# Side-chain replacements in a minibinder against a Sphingobium STAS/SEC14 protein

The surface this binder covered was a patch of loops and adjoining helices, mixing small polar side chains with hydrophobic ones. It belongs to a STAS/SEC14 domain-containing protein from Sphingobium, and the binder was a helical miniprotein of 92 residues.

Target sequence: MAKFKVTYDAMNKLLELKLEGYWSMDDFRDYEAEMTAKHVQIIKQTRYYRVLSDARDFAVQSKEVGQAFESLFDPRRGEDFGRFAILVSSALNAIQAKHVSPHANVAVFTNEKEARTWLLEKGSLPG

Starting binder: HSKGVKIEDLLKLLDVIRVAIKALVKDPPPENQKRASDAVDKFIRTVEEKKAKVDLEFVKKMLVKFLYLPDGPSKEDWKEFKEEFVKRSKKL

Co-folded model of the target and the binder:
């Protein structure tokens, strides 16, 4: 069963993710590998890109998976990206999402149109 | 009669959250996910709709901490949390 789906919209420089369910660490490792592969391919064409992560069907994750997401978003890893929107359906999921991603260029939304507007806002790509 | 929400009513909603979090960390099936989500949504909605003067960011931070405990918040953890919640609310 697919735990995530990744689609890149080159016209808008927008990486769209759909995350679903309750993950094992193997699920997270598969996700990380796919994101790395997509990142490598996208940066051949553009320095920065946007991310929409649709997490409305994503469960509140375990400590291990949550901490893995925290590490992935850690700015000390030296990875830069454009705006990153996380779309959630509950306050508890929003709370976990904000905890793992306390970056200024990462934002949590409950409304998809607001998320997409913010992602495509004029001047939203760094530099 | 209070005009909005009493602190005691908020503490009761927090106690529902404790039970839901303990269930969720032990067994995270979809039903326990919804139970925890609904309890937290009700607390947040009540605070926002009644414009309760509480430290909501403190609550959010502590909920994440409790989610990471293998057995969830103990009675002692929860007592300390509630006491600090009340203390912070009085400063607002």

All structures and binding outcomes here came from computer prediction, with nothing measured. Each trial was built on and compared with the baseline, meaning the best design up to that point.

## Trial 1: P29→I

Binder P29 sat in the loop between the first two helices and made no lasting contact with the target. The P29→I variant was predicted to leave the binder better able to bind, and it became the baseline.

I29 made no lasting contact either, so the contacts do not explain the gain. Removing proline's backbone restraint may have let the loop settle differently.

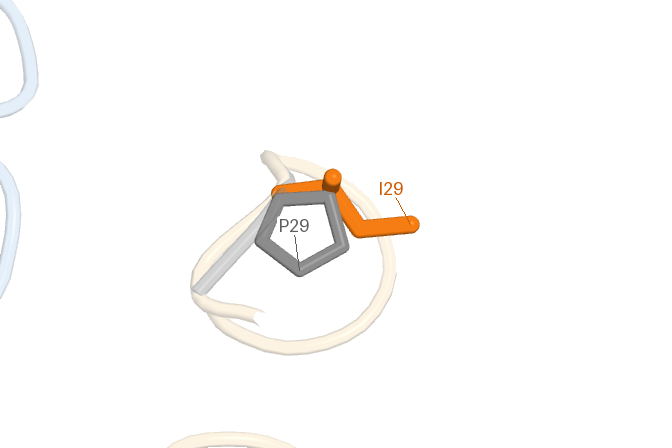
P29→I, with the old side chain in gray and the new one in orange; target residues, blue in these close-ups, are too distant to appear here. Each close-up shows one of several predicted models, with close polar atoms joined by dashes; the text goes by what most predictions agree on, which may be fewer bonds.

## Trial 2: K60→P

Binder K60, in the third helix, lay against target I95. Modelled in complex with the target, the K60→P variant seemed no different as a binder, so lysine stayed.

P60 still met I95. Proline often disturbs helices, yet it was tolerated here, which suggests that this contact needed neither a positive charge nor a long side chain.

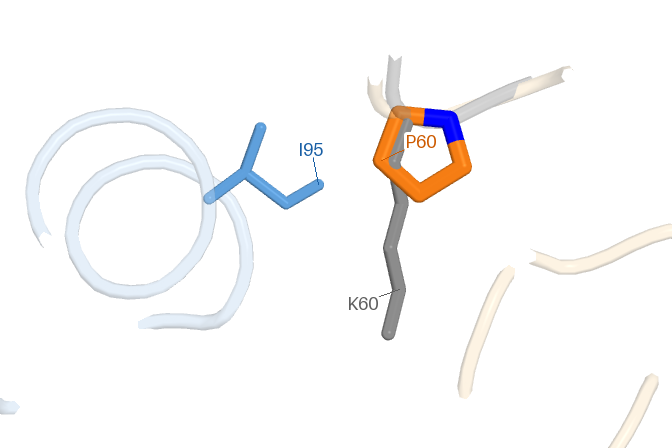
K60→P beside target I95.

## Trial 3: L63→M

Binder L63, also in the third helix, only grazed target I95. In the predictions, L63→M performed on par with the baseline and was not kept.

M63 brushed I95 just as lightly. Exchanging one medium-sized hydrophobic residue for another probably changed little at such a marginal contact.

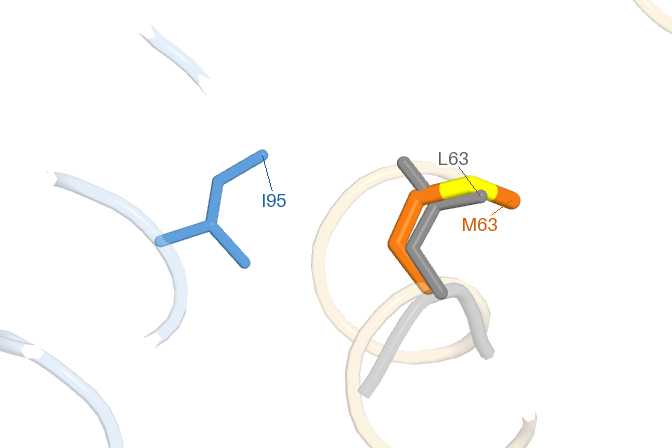
L63→M near target I95.

## Trial 4: Q33→R

Binder Q33, in the second helix, rested against target A59 and V60 and hydrogen-bonded to the V60 backbone. The complex bearing Q33→R was predicted to be far looser than the baseline, and the replacement was dropped.

The variant could not be placed reliably on the target. Arginine is longer than glutamine, charged, and unable to accept a hydrogen bond with its side chain, so it plausibly could not reproduce the fit against that loop.

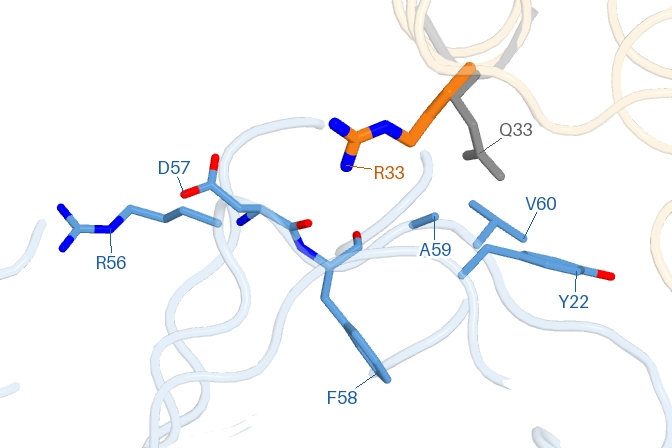
Q33→R with target Y22 and the stretch from R56 to V60.

## Trial 5: P28→Q

Binder P28, in the loop after the first helix, leaned on target Y22. The P28→Q variant was predicted to be less able to bind, and proline was retained.

Q28 still reached Y22, so the loss was not simply a missing contact. Proline rings sit well against aromatic rings and also stiffen loops, and a flexible, polar glutamine may have served less well in either role.

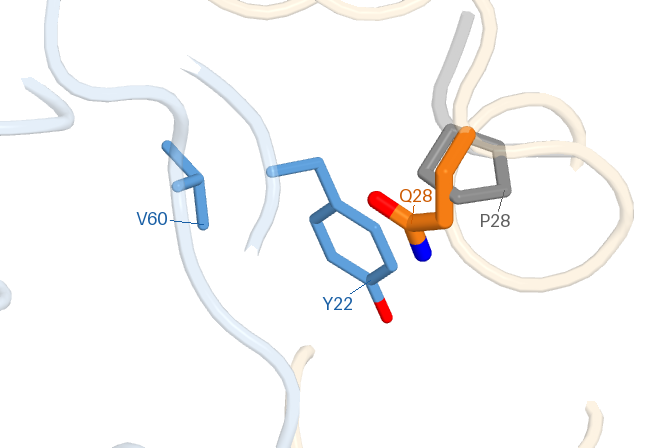
P28→Q with target Y22 and V60.

## Trial 6: D41→V

Binder D41, in the second helix, touched target S90 and hydrogen-bonded to the backbone of A91. As modelled, D41→V seemed a much weaker binder and was discarded.

No dependable binding arrangement emerged. A carboxylate is well suited to an exposed backbone NH near the start of a helix, which is where A91 sits. Valine's side chain cannot hydrogen-bond, and it probably left that group without a partner.

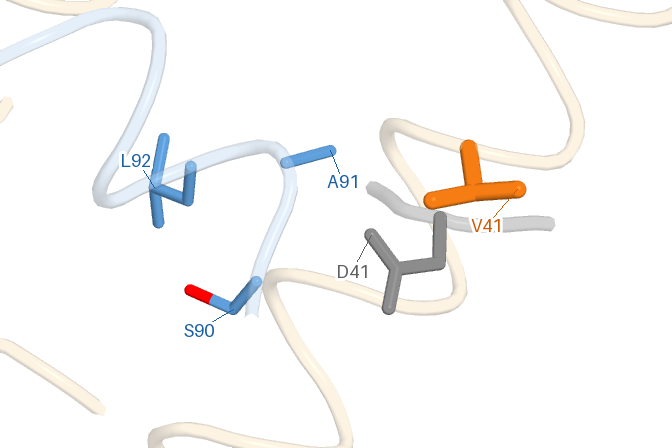
D41→V with target S90, A91 and L92.

## Trial 7: Q33→A

This trial returned to binder Q33, with its contacts to target A59 and V60 and its hydrogen bond to the V60 backbone. The Q33→A variant performed far worse than the baseline in the predictions, so glutamine stayed.

The position of the binder became uncertain, as it had with arginine. Since a longer and a shorter residue both fared badly, the site likely depended on glutamine's particular reach and amide group.

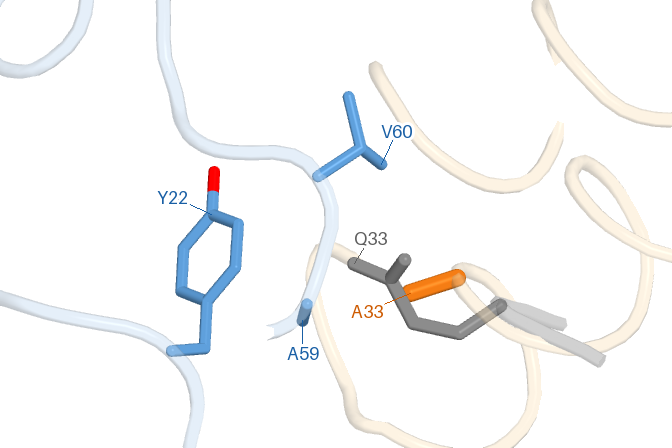
Q33→A with target Y22, A59 and V60.

## Trial 8: L24→M and D41→N

Binder L24, in the first helix, lay against target V60, while binder D41 met S90 and bonded to the A91 backbone. The complex with L24→M and D41→N was predicted to be looser than the baseline, and neither replacement was kept.

M24 retained V60 and also reached target L92. N41 preserved the backbone hydrogen bond but lost the contact with S90. A neutral amide may have held this site less well than a carboxylate, although the methionine could also have been responsible.

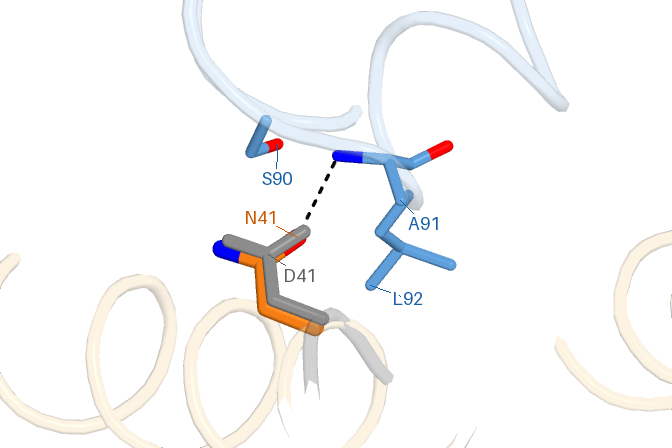
D41→N with target S90, A91 and L92.

## Trial 9: K60→L and L67→W

In the binder's third helix, K60 contacted target I95 and L67 contacted target V60. Together, K60→L and L67→W were predicted to leave the binder far less able to bind, and the baseline stood.

The modelling gave no trustworthy complex. Because position 60 had already tolerated proline, crowding from the large tryptophan ring seems the likelier cause, but neither replacement was tested alone.

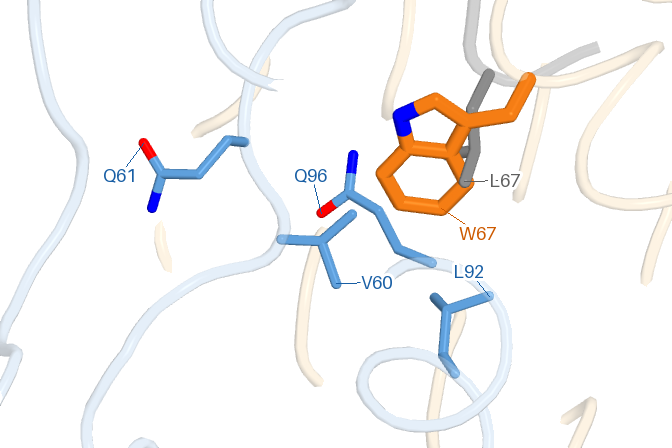
L67→W with target V60, Q61, L92 and Q96.

## Trial 10: K60→R and V64→I

Binder K60 touched target I95, and binder V64, one helical turn along, touched I95 and H99. Modelled with the target, the variant carrying K60→R and V64→I seemed a stronger binder, and both replacements entered the baseline.

R60 kept the I95 contact, while I64 lay against Q96 and H99. Isoleucine's extra carbon may have filled the space along this target helix better, and arginine preserved a long, positive side chain. The gain could be credited only to the pair.

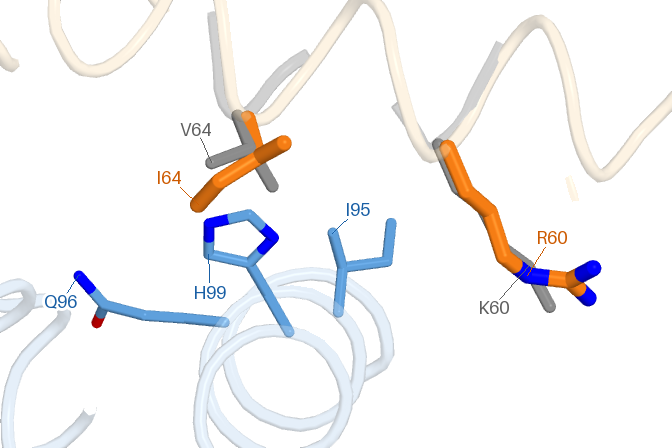
V64→I and K60→R with target I95, Q96 and H99.

## Trial 11: I44→V

Binder I44, in the second helix, sat against target A91. The predicted performance of I44→V matched the baseline, and isoleucine stayed.

V44 maintained the contact. A smaller branched hydrophobic residue was apparently enough to cover the alanine's methyl group.

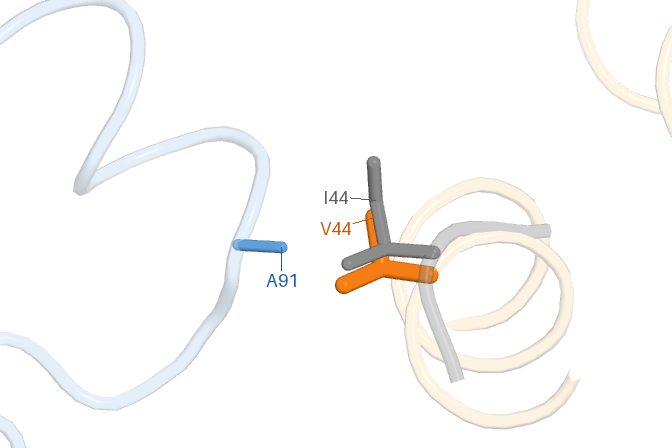
I44→V beside target A91.

## Trial 12: S37→T

Binder S37, between Q33 and D41 on the second helix, made only glancing contact with target S90, L92 and N93. The complex bearing S37→T was predicted to be tighter, and this variant became the baseline.

T37 settled against S90. Threonine keeps the hydroxyl and adds a methyl group, which probably filled a small gap while still suiting the partly polar surroundings.

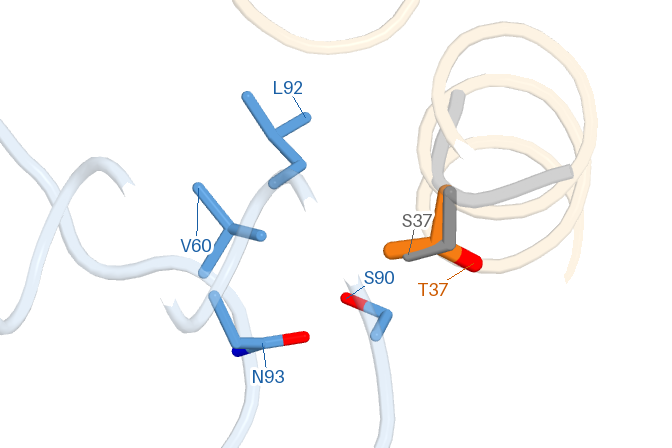
S37→T with target V60, S90, L92 and N93.

## Trial 13: R60→F and L67→S

Binder R60 lay against target I95, and binder L67 against target V60. The variant with R60→F and L67→S was predicted to be much less able to bind and was set aside.

No reliable placement was found. A small, polar serine would be a poor substitute for leucine against a valine, though a bulky phenylalanine at position 60 may have contributed too.

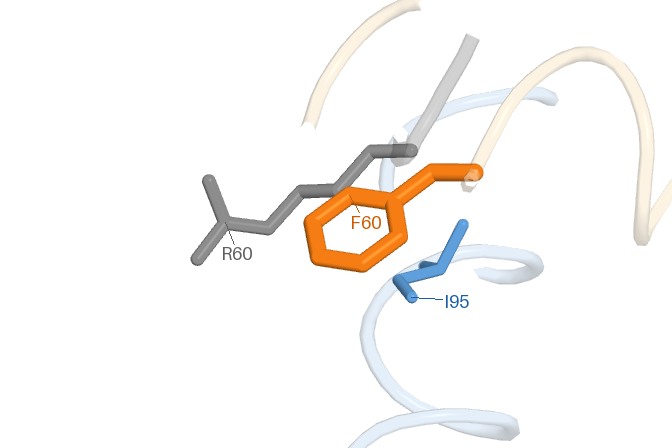
R60→F beside target I95.

## Trial 14: V40→M and D41→N

Binder V40 nestled against target A91 and L92, next to binder D41 with its S90 contact and hydrogen bond to the A91 backbone. In the model, V40→M with D41→N seemed a far weaker binder, and neither was carried forward.

The binding geometry was left unresolved. Asparagine had kept the backbone bond in trial 8, where the loss was smaller, so methionine may have been too long for position 40. However, the baseline and the partner replacement both differed between those trials.

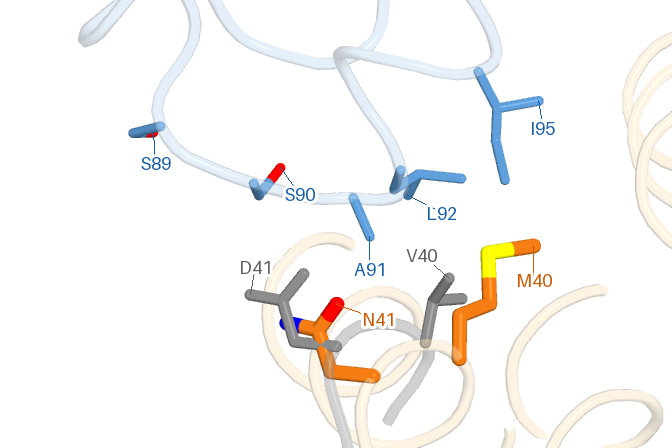
V40→M and D41→N with target S89, S90, A91, L92 and I95.

## Trial 15: I64→A and L67→G

Binder I64 contacted target Q96 and H99, and binder L67 contacted target V60. With I64→A and L67→G, predicted performance fell far below the baseline, which was retained.

A64 held on to H99 alone, and G67 had no lasting contact. Binder T37 picked up target L92, and binder Y68 picked up H99 but lost a hydrogen bond to Q96. Those new contacts apparently could not offset the missing hydrophobic bulk, and glycine may also have weakened the helix.

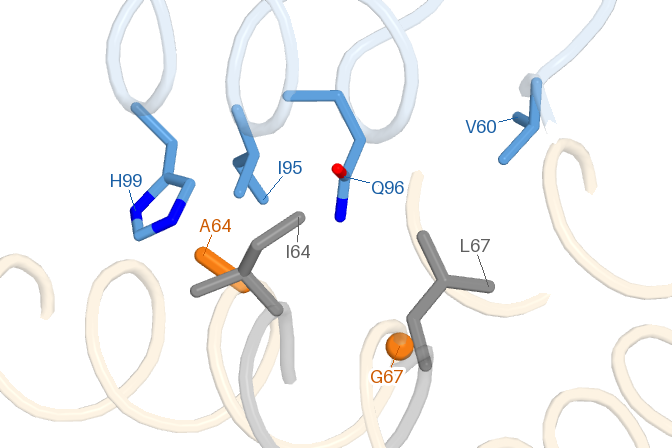
I64→A and L67→G with target V60, I95, Q96 and H99.

## Trial 16: P28→F and L63→R

Binder P28 rested on target Y22, while binder L63 skimmed target I95. The complex with P28→F and L63→R was predicted to be much looser, and the pair was dropped.

The model could not settle on a convincing complex. Losing the proline had already been unfavorable in trial 5, and arginine put a charge where only hydrophobic residues had been tried. Either or both could account for the result.

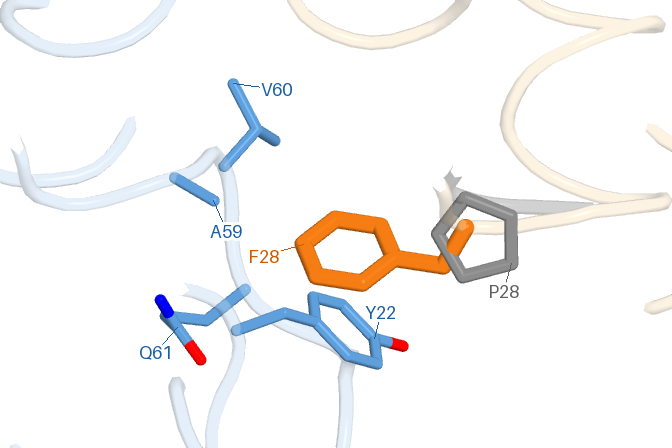
P28→F, with the variant laid onto the earlier design's pose, near target Y22, A59, V60 and Q61.

## Trial 17: I44→V and R60→S

Binder I44 touched target A91, and binder R60 touched target I95. The variant with I44→V and R60→S was predicted to be about as able to bind as the baseline, which stayed unchanged.

V44 and S60 each kept their partner, and binder I64 now also reached I95. This fitted the earlier tolerance at both positions. It also hinted that isoleucine mattered more than arginine in trial 10, without establishing it.

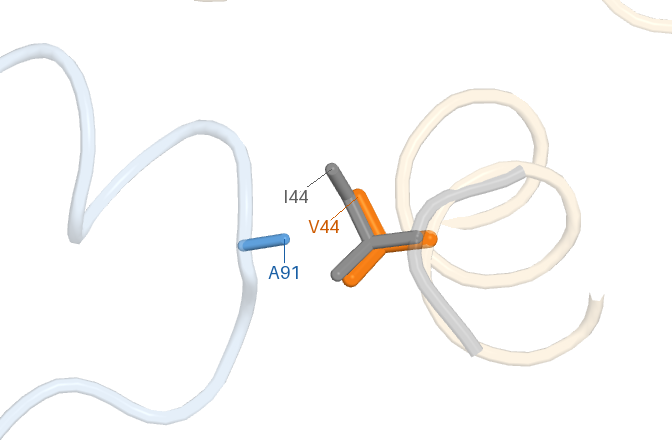
I44→V beside target A91.

## What this target wants from a binder

The best design overall came from trial 12 and carried P29→I, S37→T, K60→R and V64→I. It was predicted to bind far better than the starting design, and its interface was modelled with confidence.

Final binder: HSKGVKIEDLLKLLDVIRVAIKALVKDPIPENQKRATDAVDKFIRTVEEKKAKVDLEFVRKMLIKFLYLPDGPSKEDWKEFKEEFVKRSKKL

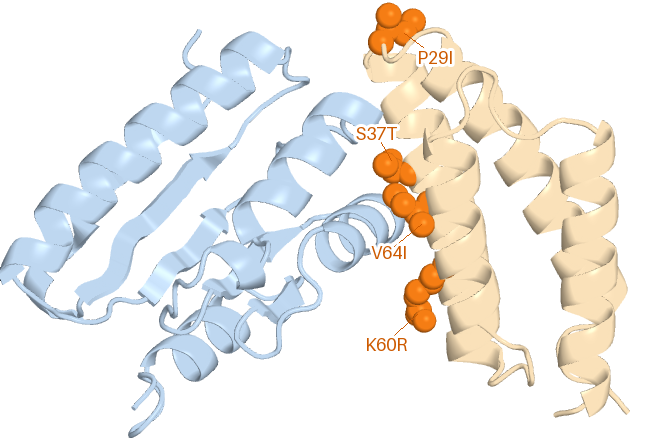
The whole final complex, with the target in pale blue, the binder in pale orange and the side chains that differ from the start as orange spheres.

The predictions favored two polar anchors on the target's backbone: binder Q33 at target V60 and binder D41 at target A91. Every variant that changed either fared worse, including those with the conservative asparagine at 41, though that was never tried alone. Between them, threonine at binder position 37 was preferred to serine against target S90.

Around those anchors, the favored design used modestly sized hydrophobic residues. Binder L24 and L67 met target V60, V40 met A91 and L92, and I64 met Q96 and H99. Evidence for these came only from paired replacements, but every variant that changed L67 did far worse. Binder Y68, never varied, lay against target K63 and hydrogen-bonded to Q96. In the binder's loop, the predictions favored proline at 28 against target Y22 and, for reasons the contacts left open, isoleucine at 29.

There was more freedom at binder positions 44 (isoleucine or valine), 63 (leucine or methionine) and 60 (lysine, arginine, proline or serine). Overall, the predictions favored small refinements in fit, and they argued against disturbing the backbone hydrogen bonds, removing P28 or greatly changing side-chain size beside target V60.